How does a small protein grip a surface where greasy side chains sit among charges and exposed backbone? It has to cover the hydrocarbon while compensating any polar group it takes away from water. That is the problem posed by this site on a DUF2294 family protein from Sulfolobaceae, paired here with a 63-residue minibinder. Every structure and outcome is computed rather than measured, with effects judged by comparing predicted interfaces.

Target sequence: MKLILNAIEELSSSIIEWYGNYVKKIVVGGKSFSDKRENEEVIYLLVLDKVSKISIFSRGEIFLFFYNKLLKSKTIDQFKSKYGSLPKILGIVLSPKELEYEIPLVDYVMKNGYVLFDREVEENG

Starting binder: SLFSFEGDDERERNILLAAAQAIQNGGDVELSEILRKFYSPEEREKAQEEVEAYKKDPEYFLQ

Predicted complex (target, then binder):
């Protein structure tokens, strides 16, 4: 659990540094919260303002850019040493308006996921 | 144009719906592999050109 969370936090910091105020929220979760295994797939929901102009496909490729930067980090060396594999992080990138799409997986993660970053909380709190 | 938010919203939503269901049903599926099936080779090439243009432009989404 801690190694995957460290990886996710480093990934999130990289994205926030790159896109700044357009990062509105980051929520992470598995397909089910009862799964505690760190080598399971993690759904990474990134809410970016103004991202609606490019396809869902292009957004996936941009997320992969940040994932590949994470793969070069010391955090990933520790993960590979412990588990013998890379962390499985599946990125879904949506604008705030697109959260209204009523996609069951997205709704599940938004309702049950761990909120790593929320711009409204950071600005108001 | 292959991608227009105003002309493609319903299509993109339907693609995401289908991909999300495949993820929930299929276990260890890669989202990028699922998504490739919904886009023509021409659309994927255009998307790759966009991705290469945007990798070092953090303000892309302001456009």
């Amino acid at each position: 659990m801690k190694l995957i969370l460290n990886a996710i936090e480093e990934l999130s910091s990289s994205i926030i540094e790159w896109y700044g105020n357009y990062v509105k929220k980051i929520v992470v979760g598995g397909k089910s919260f009862s799964d505690k295994r760190e080598n399971e797939e993690v759904i990474y929901l990134l809410v970016l303002d103004k991202v609606s102009k490019i396809s869902i496909f292009s957004r996936g490729e941009i997320f992969l850019f940040f994932y590949n930067k994470l793969l070069k980090s010391k955090t990933i060396d520790q993960f590979k040493s412990k588990y013998g594999s890379l962390p499985k992080i599946l990125g879904i990138v949506l604008s705030p308006k697109e959260l209204e799409y009523e996609i069951p997986l997205v709704d599940y993660v938004m309702k049950n996921g761990y909120v790593l970053f929320d711009r409204e909380v950071e600005e108001n709190g | 144009s292959l991608f227009s938010f105003e002309g493609d919203d319903e299509r993109e939503r339907n693609i995401l719906l289908a991909a999300a269901q495949a993820i929930q049903n299929g276990g260890d599926v890669e989202l990028s592999e699922i998504l490739r099936k919904f886009y023509s080779p021409e659309e994927r090439e255009k998307a790759q050109e966009e991705v290469e243009a945007y990798k070092k432009d953090p303000e892309y989404f302001l456009q």

Replacements are always in the binder, and each variant is compared with the parent, the best design so far.

Q: Binder Tyr54, in helix 3, rests on target Ile54 and Ile62, while binder Leu62, in the tail, grazes target Lys50 and Lys53. Does Y54F+L62D undermine what the parent already does well?

A: No, it is predicted to build on it, and becomes the parent. Phe54 also reaches target Tyr19, Leu48, Lys50 and Val51, while binder Asp62 and Glu59 form salt bridges to that lysine. Packing and charge pairing may both help, but their effects cannot be separated.

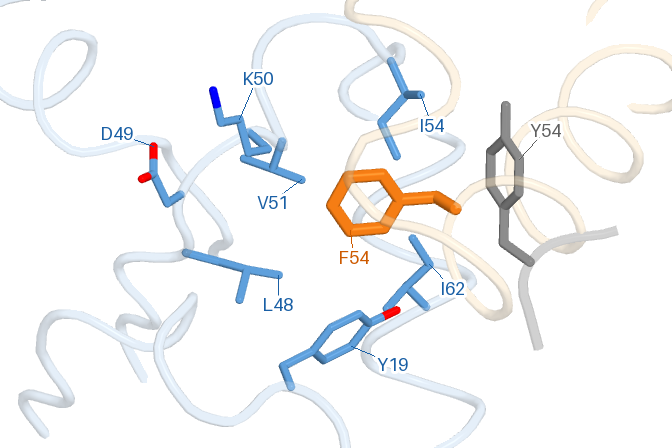
Y54F beside target Tyr19, Ile54 and Ile62, with the old side chain gray, the new one orange and target residues blue. The close-ups each come from a single predicted structure, whose polar contacts are dashed; the discussion ignores those that don't recur across predictions.

Q: Ala47 in binder helix 3 touches target Phe57 and Ser58, and the tail's Glu59 engages target Tyr22 and Lys50. Does A47S+E59N strengthen, weaken or preserve binding?

A: It weakens binding, by this estimate. Asn59 keeps a hydrogen bond to Tyr22 but has no charge to pair with Lys50, and Ser47 loses Ser58. Either loss could be responsible.

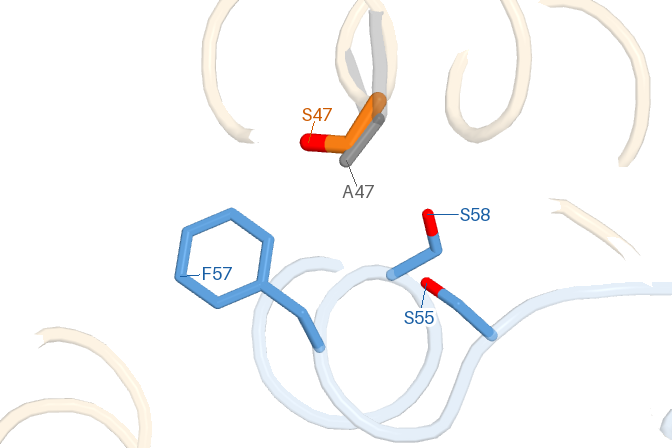
A47S beside target Ser55, Phe57 and Ser58.

Q: In binder helix 1, Glu12 touches target Ser55 and hydrogen-bonds to the Ile56 backbone, while Ile23 meets target Leu90 and Leu105. Can E12M+I23L be regarded as beneficial?

A: Yes, it is predicted to be beneficial, and both replacements carry forward. Met12 settles among target Ile56, Leu94, Glu98, Tyr101 and Ile103, and Leu23 meets target Ile43 and Leu105. Flexible, nonpolar methionine plausibly suits this largely greasy patch better than a carboxylate, though Leu23 may contribute.

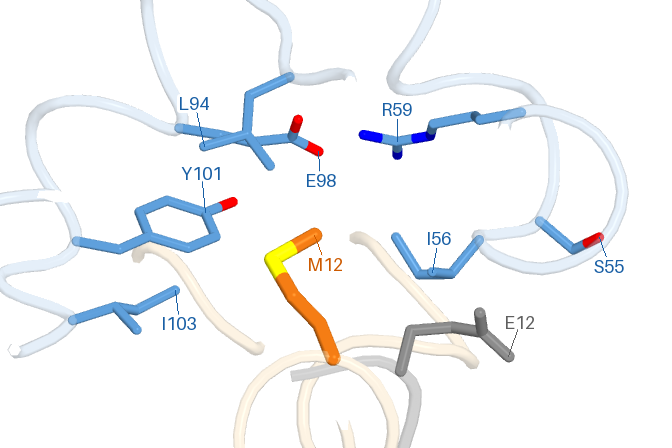
E12M among target Ile56, Leu94, Tyr101 and Ile103.

Q: Leu16 in binder helix 1 lies against target Ile92 and Ile103, and Glu50 in helix 3 hydrogen-bonds to target Ser55 and Ser58. With L16S+E50I, does the binder become less sticky?

A: Yes, far less sticky, by prediction. No reliable bound arrangement emerges, so there are no new contacts to read. Removing both a hydrophobic anchor and a hydrogen-bonding side chain may be too much.

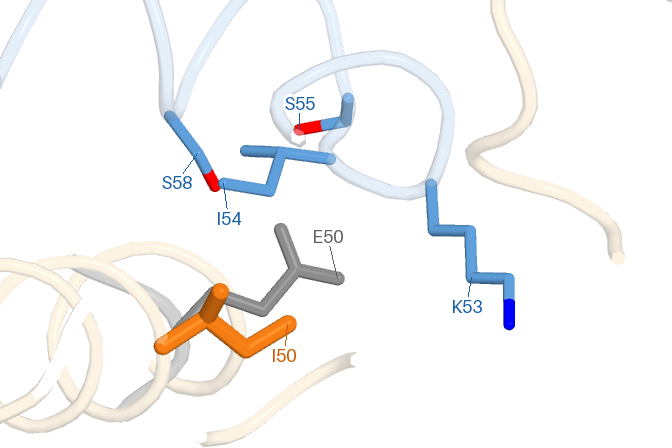
E50I with target Ile54, Ser55 and Ser58.

Q: Leu2, in the binder's opening loop, has no steady partner, and Asp9 in helix 1 touches target Tyr101. Does L2F+D9F undermine the parent?

A: Yes, the prediction is that it does so severely. Phe2 only brushes target Lys53, and Phe9 stays on Tyr101. Binder Met12, Ile15 and Leu23 lose contacts, suggesting that the added bulk disturbs how helix 1 sits.

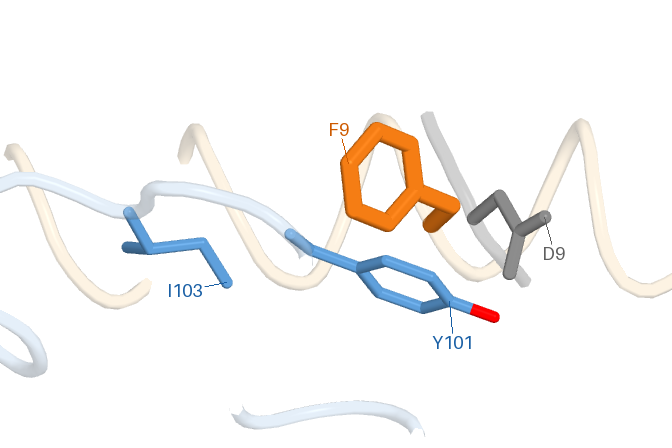
D9F near target Tyr101 and Ile103.

Q: Ile15 in binder helix 1 leans on target Ile56, while Gly26 in the following loop makes no lasting contact. What is the best estimate of how I15D+G26Y affects binding?

A: It weakens binding greatly, by this estimate. Tyr26 finds no partner, Asp15 remains against Ile56, and binder Met12 loses target Leu94, Glu98 and Ile103. A charge pressed against hydrocarbon is a likely cost, although losing glycine could also strain the loop.

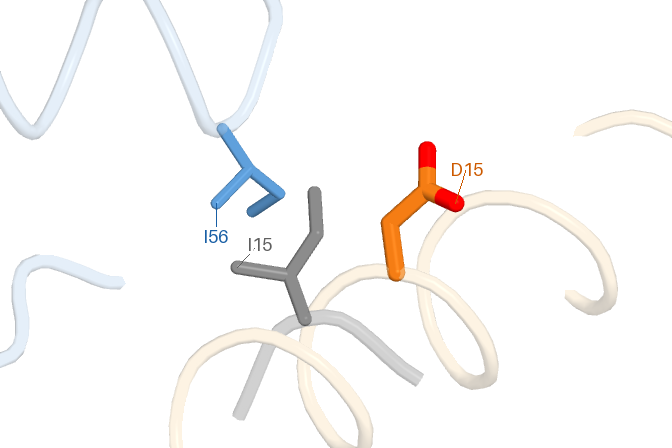
I15D beside target Ile56, with the old binder laid onto the new pose.

Q: Glu59 in the binder's tail hydrogen-bonds to target Tyr22 and pairs with target Lys50. Is E59D beneficial for engaging the target?

A: No, it is predicted to be about neutral, and the parent stays. The shorter acid keeps both interactions, which probably explains the tolerance, although binder Asp62 loses its salt bridge to target Lys53.

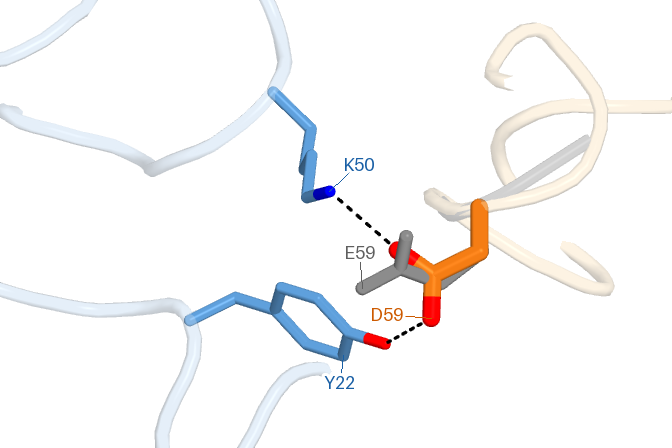
E59D with target Tyr22 and Lys50.

Q: Binder Met12 covers the patch around target Leu94. In helix 3, Pro41 has no steady contact and Phe54 nestles by target Tyr19 and Leu48. Does M12E+P41E+F54Y make the binder less sticky?

A: Yes, much less sticky, as modelled. Glu12 returns to target Ser55 and the Ile56 backbone, and Glu41 finds no partner. Tyr54 keeps the ring's packing and hydrogen-bonds to the backbone of target Asp49. Uncovering the methionine's patch is the likeliest cause, though it is not isolated.

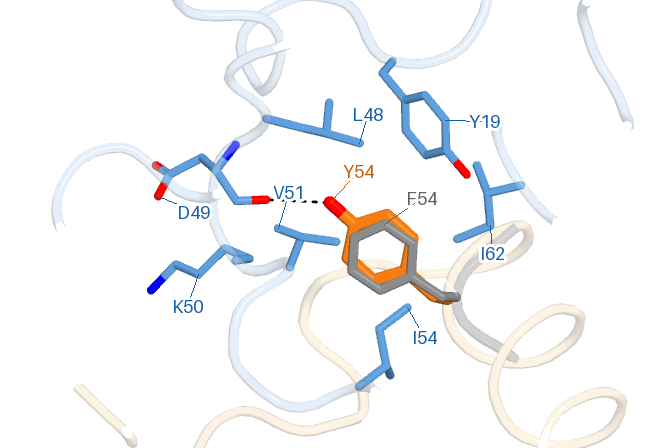
F54Y among target Tyr19, Leu48, Asp49 and Ile62.

Q: Phe61 in the binder's tail lies on target Lys53 and Ile54. Does F61Y undermine the parent's hold?

A: No, it keeps pace in the prediction, but is not adopted. Tyr61 touches the same residues, so the ring apparently does the same job with or without a hydroxyl.

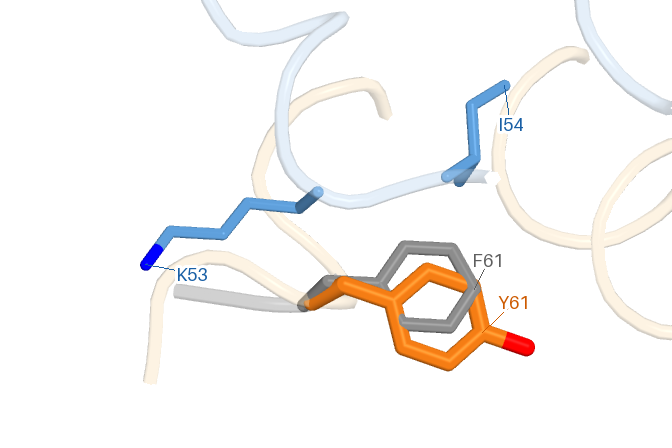
F61Y against target Lys53 and Ile54.

Q: Binder Met12 meets the target's Leu94 patch, Phe54 its Tyr19 region, and Glu59 its Tyr22 and Lys50. Would M12S+F54Y+E59D strengthen, weaken or preserve binding?

A: It weakens binding sharply, by this estimate, and the binder cannot be placed with confidence. E59D alone is tolerated, so suspicion falls on the other replacements, especially a serine too small and polar to stand in for methionine.

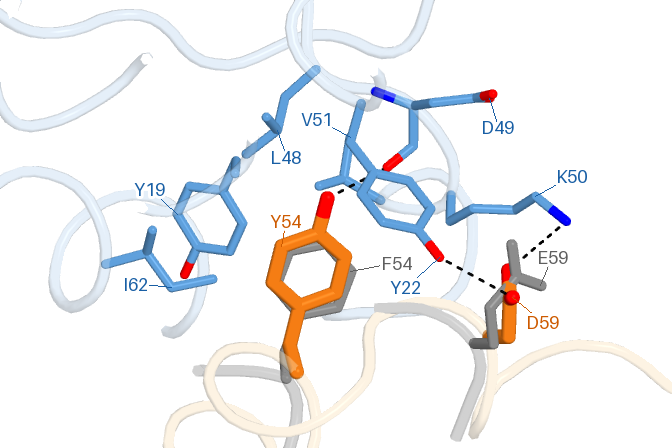
F54Y+E59D with target Tyr19, Tyr22 and Lys50.

Q: Asp8 in binder helix 1 touches target Ser55 and hydrogen-bonds to the Ile56 backbone. Can D8E be counted as beneficial?

A: Yes, the computed effect is beneficial, and this variant becomes the parent. Glu8 stays on Ser55, now joined by binder Phe3, although the hydrogen bond is absent from this model. Extra reach may ease the fit, but the contacts do not clearly explain the gain.

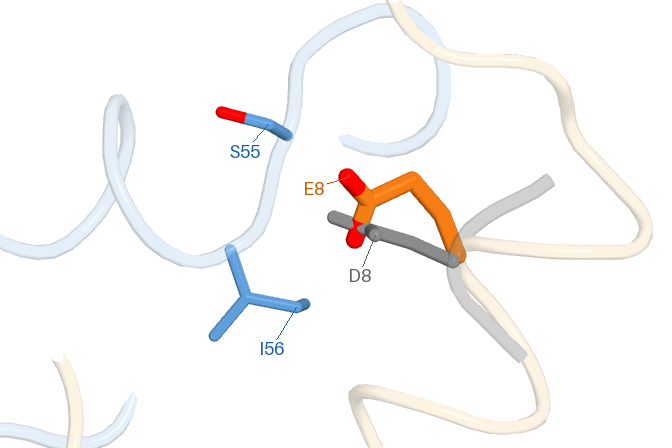
D8E beside target Ser55 and Ile56.

Q: In binder helix 1, Phe5 touches target Ser52 and Lys53, and Asp9 hydrogen-bonds to target Tyr101 close to Glu98. Val51 in helix 3 meets target Ser58 and Glu61. With F5M+D9K+V51A, is the binder less sticky?

A: No, it is predicted to be stickier, and all three are kept. Met5 has no steady contact, Lys9 rests on Tyr101, and Ala51 keeps Ser58 while binder Gln48 settles against Glu61. Relief of repulsion from Glu98 is a plausible contributor, though the earlier D9F variant also removes that charge and fares badly.

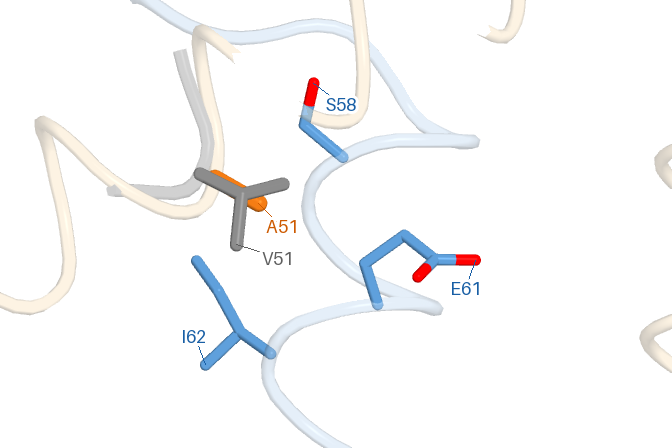
V51A near target Ser58, Glu61 and Ile62.

Q: Binder Tyr39, in the loop before helix 3, touches target Ser55 and Phe57 and hydrogen-bonds to the Ile56 backbone. Binder Ala47 sits against target Phe57 and Ser58. Does Y39Q+A47F undermine the parent?

A: Yes, heavily, according to the model. Gln39 scarcely reaches Phe57, Phe47 spreads onto Ser55, and neither Gln39 nor binder Glu8 bonds to the Ile56 backbone. Lost ring packing and crowding could both play a part.

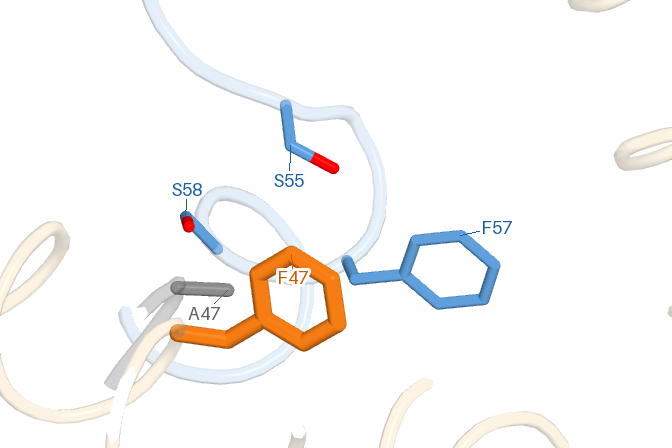
A47F with target Ser55, Phe57 and Ser58.

Q: Arg13 in binder helix 1 hydrogen-bonds to the backbone of target Tyr101 and lies on Ile103. Does R13M strengthen, weaken or preserve binding?

A: It roughly preserves binding, by this estimate, and the parent is unchanged. Met13 keeps Ile103 without the hydrogen bond, suggesting that arginine's hydrocarbon stem does much of the work.

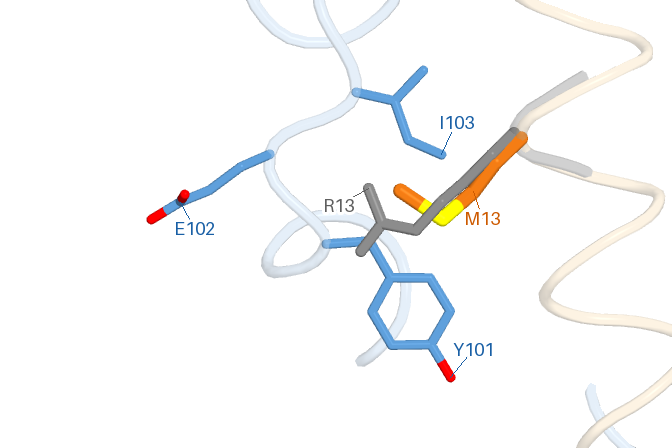
R13M beside target Tyr101, Glu102 and Ile103.

Q: Binder loop residue Val29 touches target Leu90 and bonds through its backbone to target Glu41. In helix 3, Arg44 and Ala47 both meet target Phe57. Is V29L+R44L+A47L beneficial?

A: No, it is predicted to be strongly detrimental. The leucines keep Leu90 and Phe57, but the Glu41 bond disappears and Leu47 extends onto target Ser55. Every variant that enlarges Ala47 fares worse, hinting at limited room, although none changes it alone.

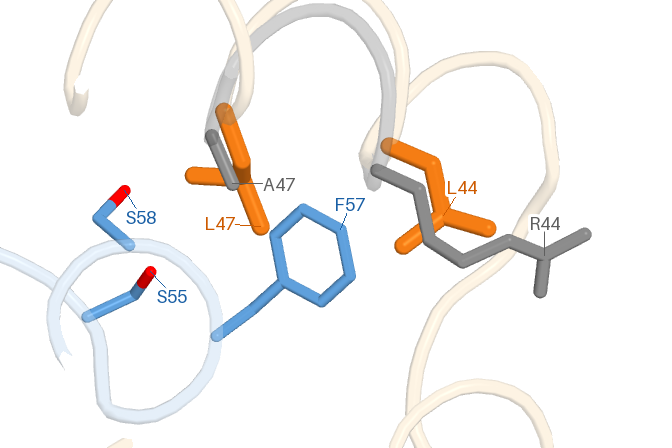
R44L+A47L around target Ser55, Phe57 and Ser58.

Q: Binder Tyr39 lays its ring against target Ser55 and Phe57 while hydrogen-bonding to the Ile56 backbone. Does Y39F leave the binder less sticky?

A: Yes, less sticky in the prediction. Phe39 keeps the packing and touches Ile56, but cannot make the hydrogen bond. Since only the hydroxyl is removed, that bond is the likely difference.

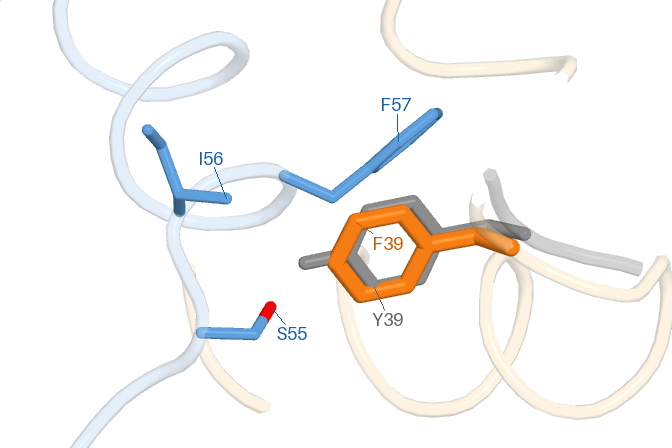
Y39F against target Ser55, Ile56 and Phe57.

The best design overall carries F5M+D8E+D9K+E12M+I23L+V51A+Y54F+L62D. Its interface is modelled with confidence, and it is predicted to be far better than the start.

Final binder: SLFSMEGEKERMRNILLAAAQALQNGGDVELSEILRKFYSPEEREKAQEEAEAFKKDPEYFDQ

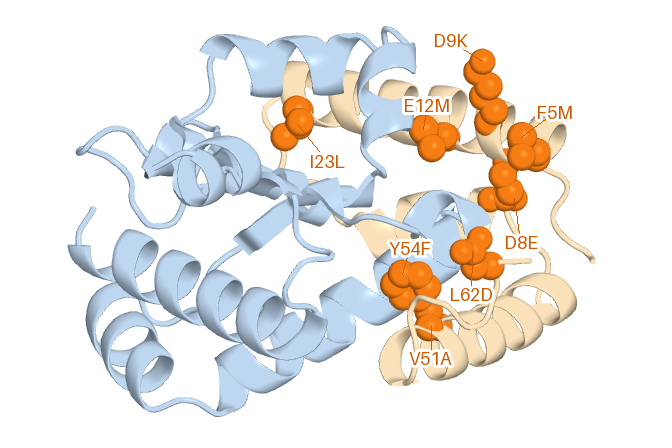
The final complex, with the target pale blue, the binder pale orange and side chains that differ from the start as orange spheres.

The predictions favor a nonpolar face on binder helix 1, with Met12, Ile15, Leu16 and Leu23 covering the target surface around Ile56, Ile92, Leu94, Ile103 and Leu105. Along the target's Ser55 to Ser58 stretch, they favor hydrogen bonds from binder Glu8, Glu50 and, most clearly, the Tyr39 hydroxyl, with a small alanine at binder position 47. Toward the tail, they favor aromatic rings at binder positions 54 and 61, and acids at 59 and 62 facing target Lys50 and Lys53.

Binder positions 13, 59 and 61 tolerate replacements that keep their main packing or charge. The predictions argue against removing the Tyr39 hydroxyl and, less certainly because the replacements come in groups, against polar residues at 12, 15 or 16, a hydrophobic residue at 50, and extra bulk at 47.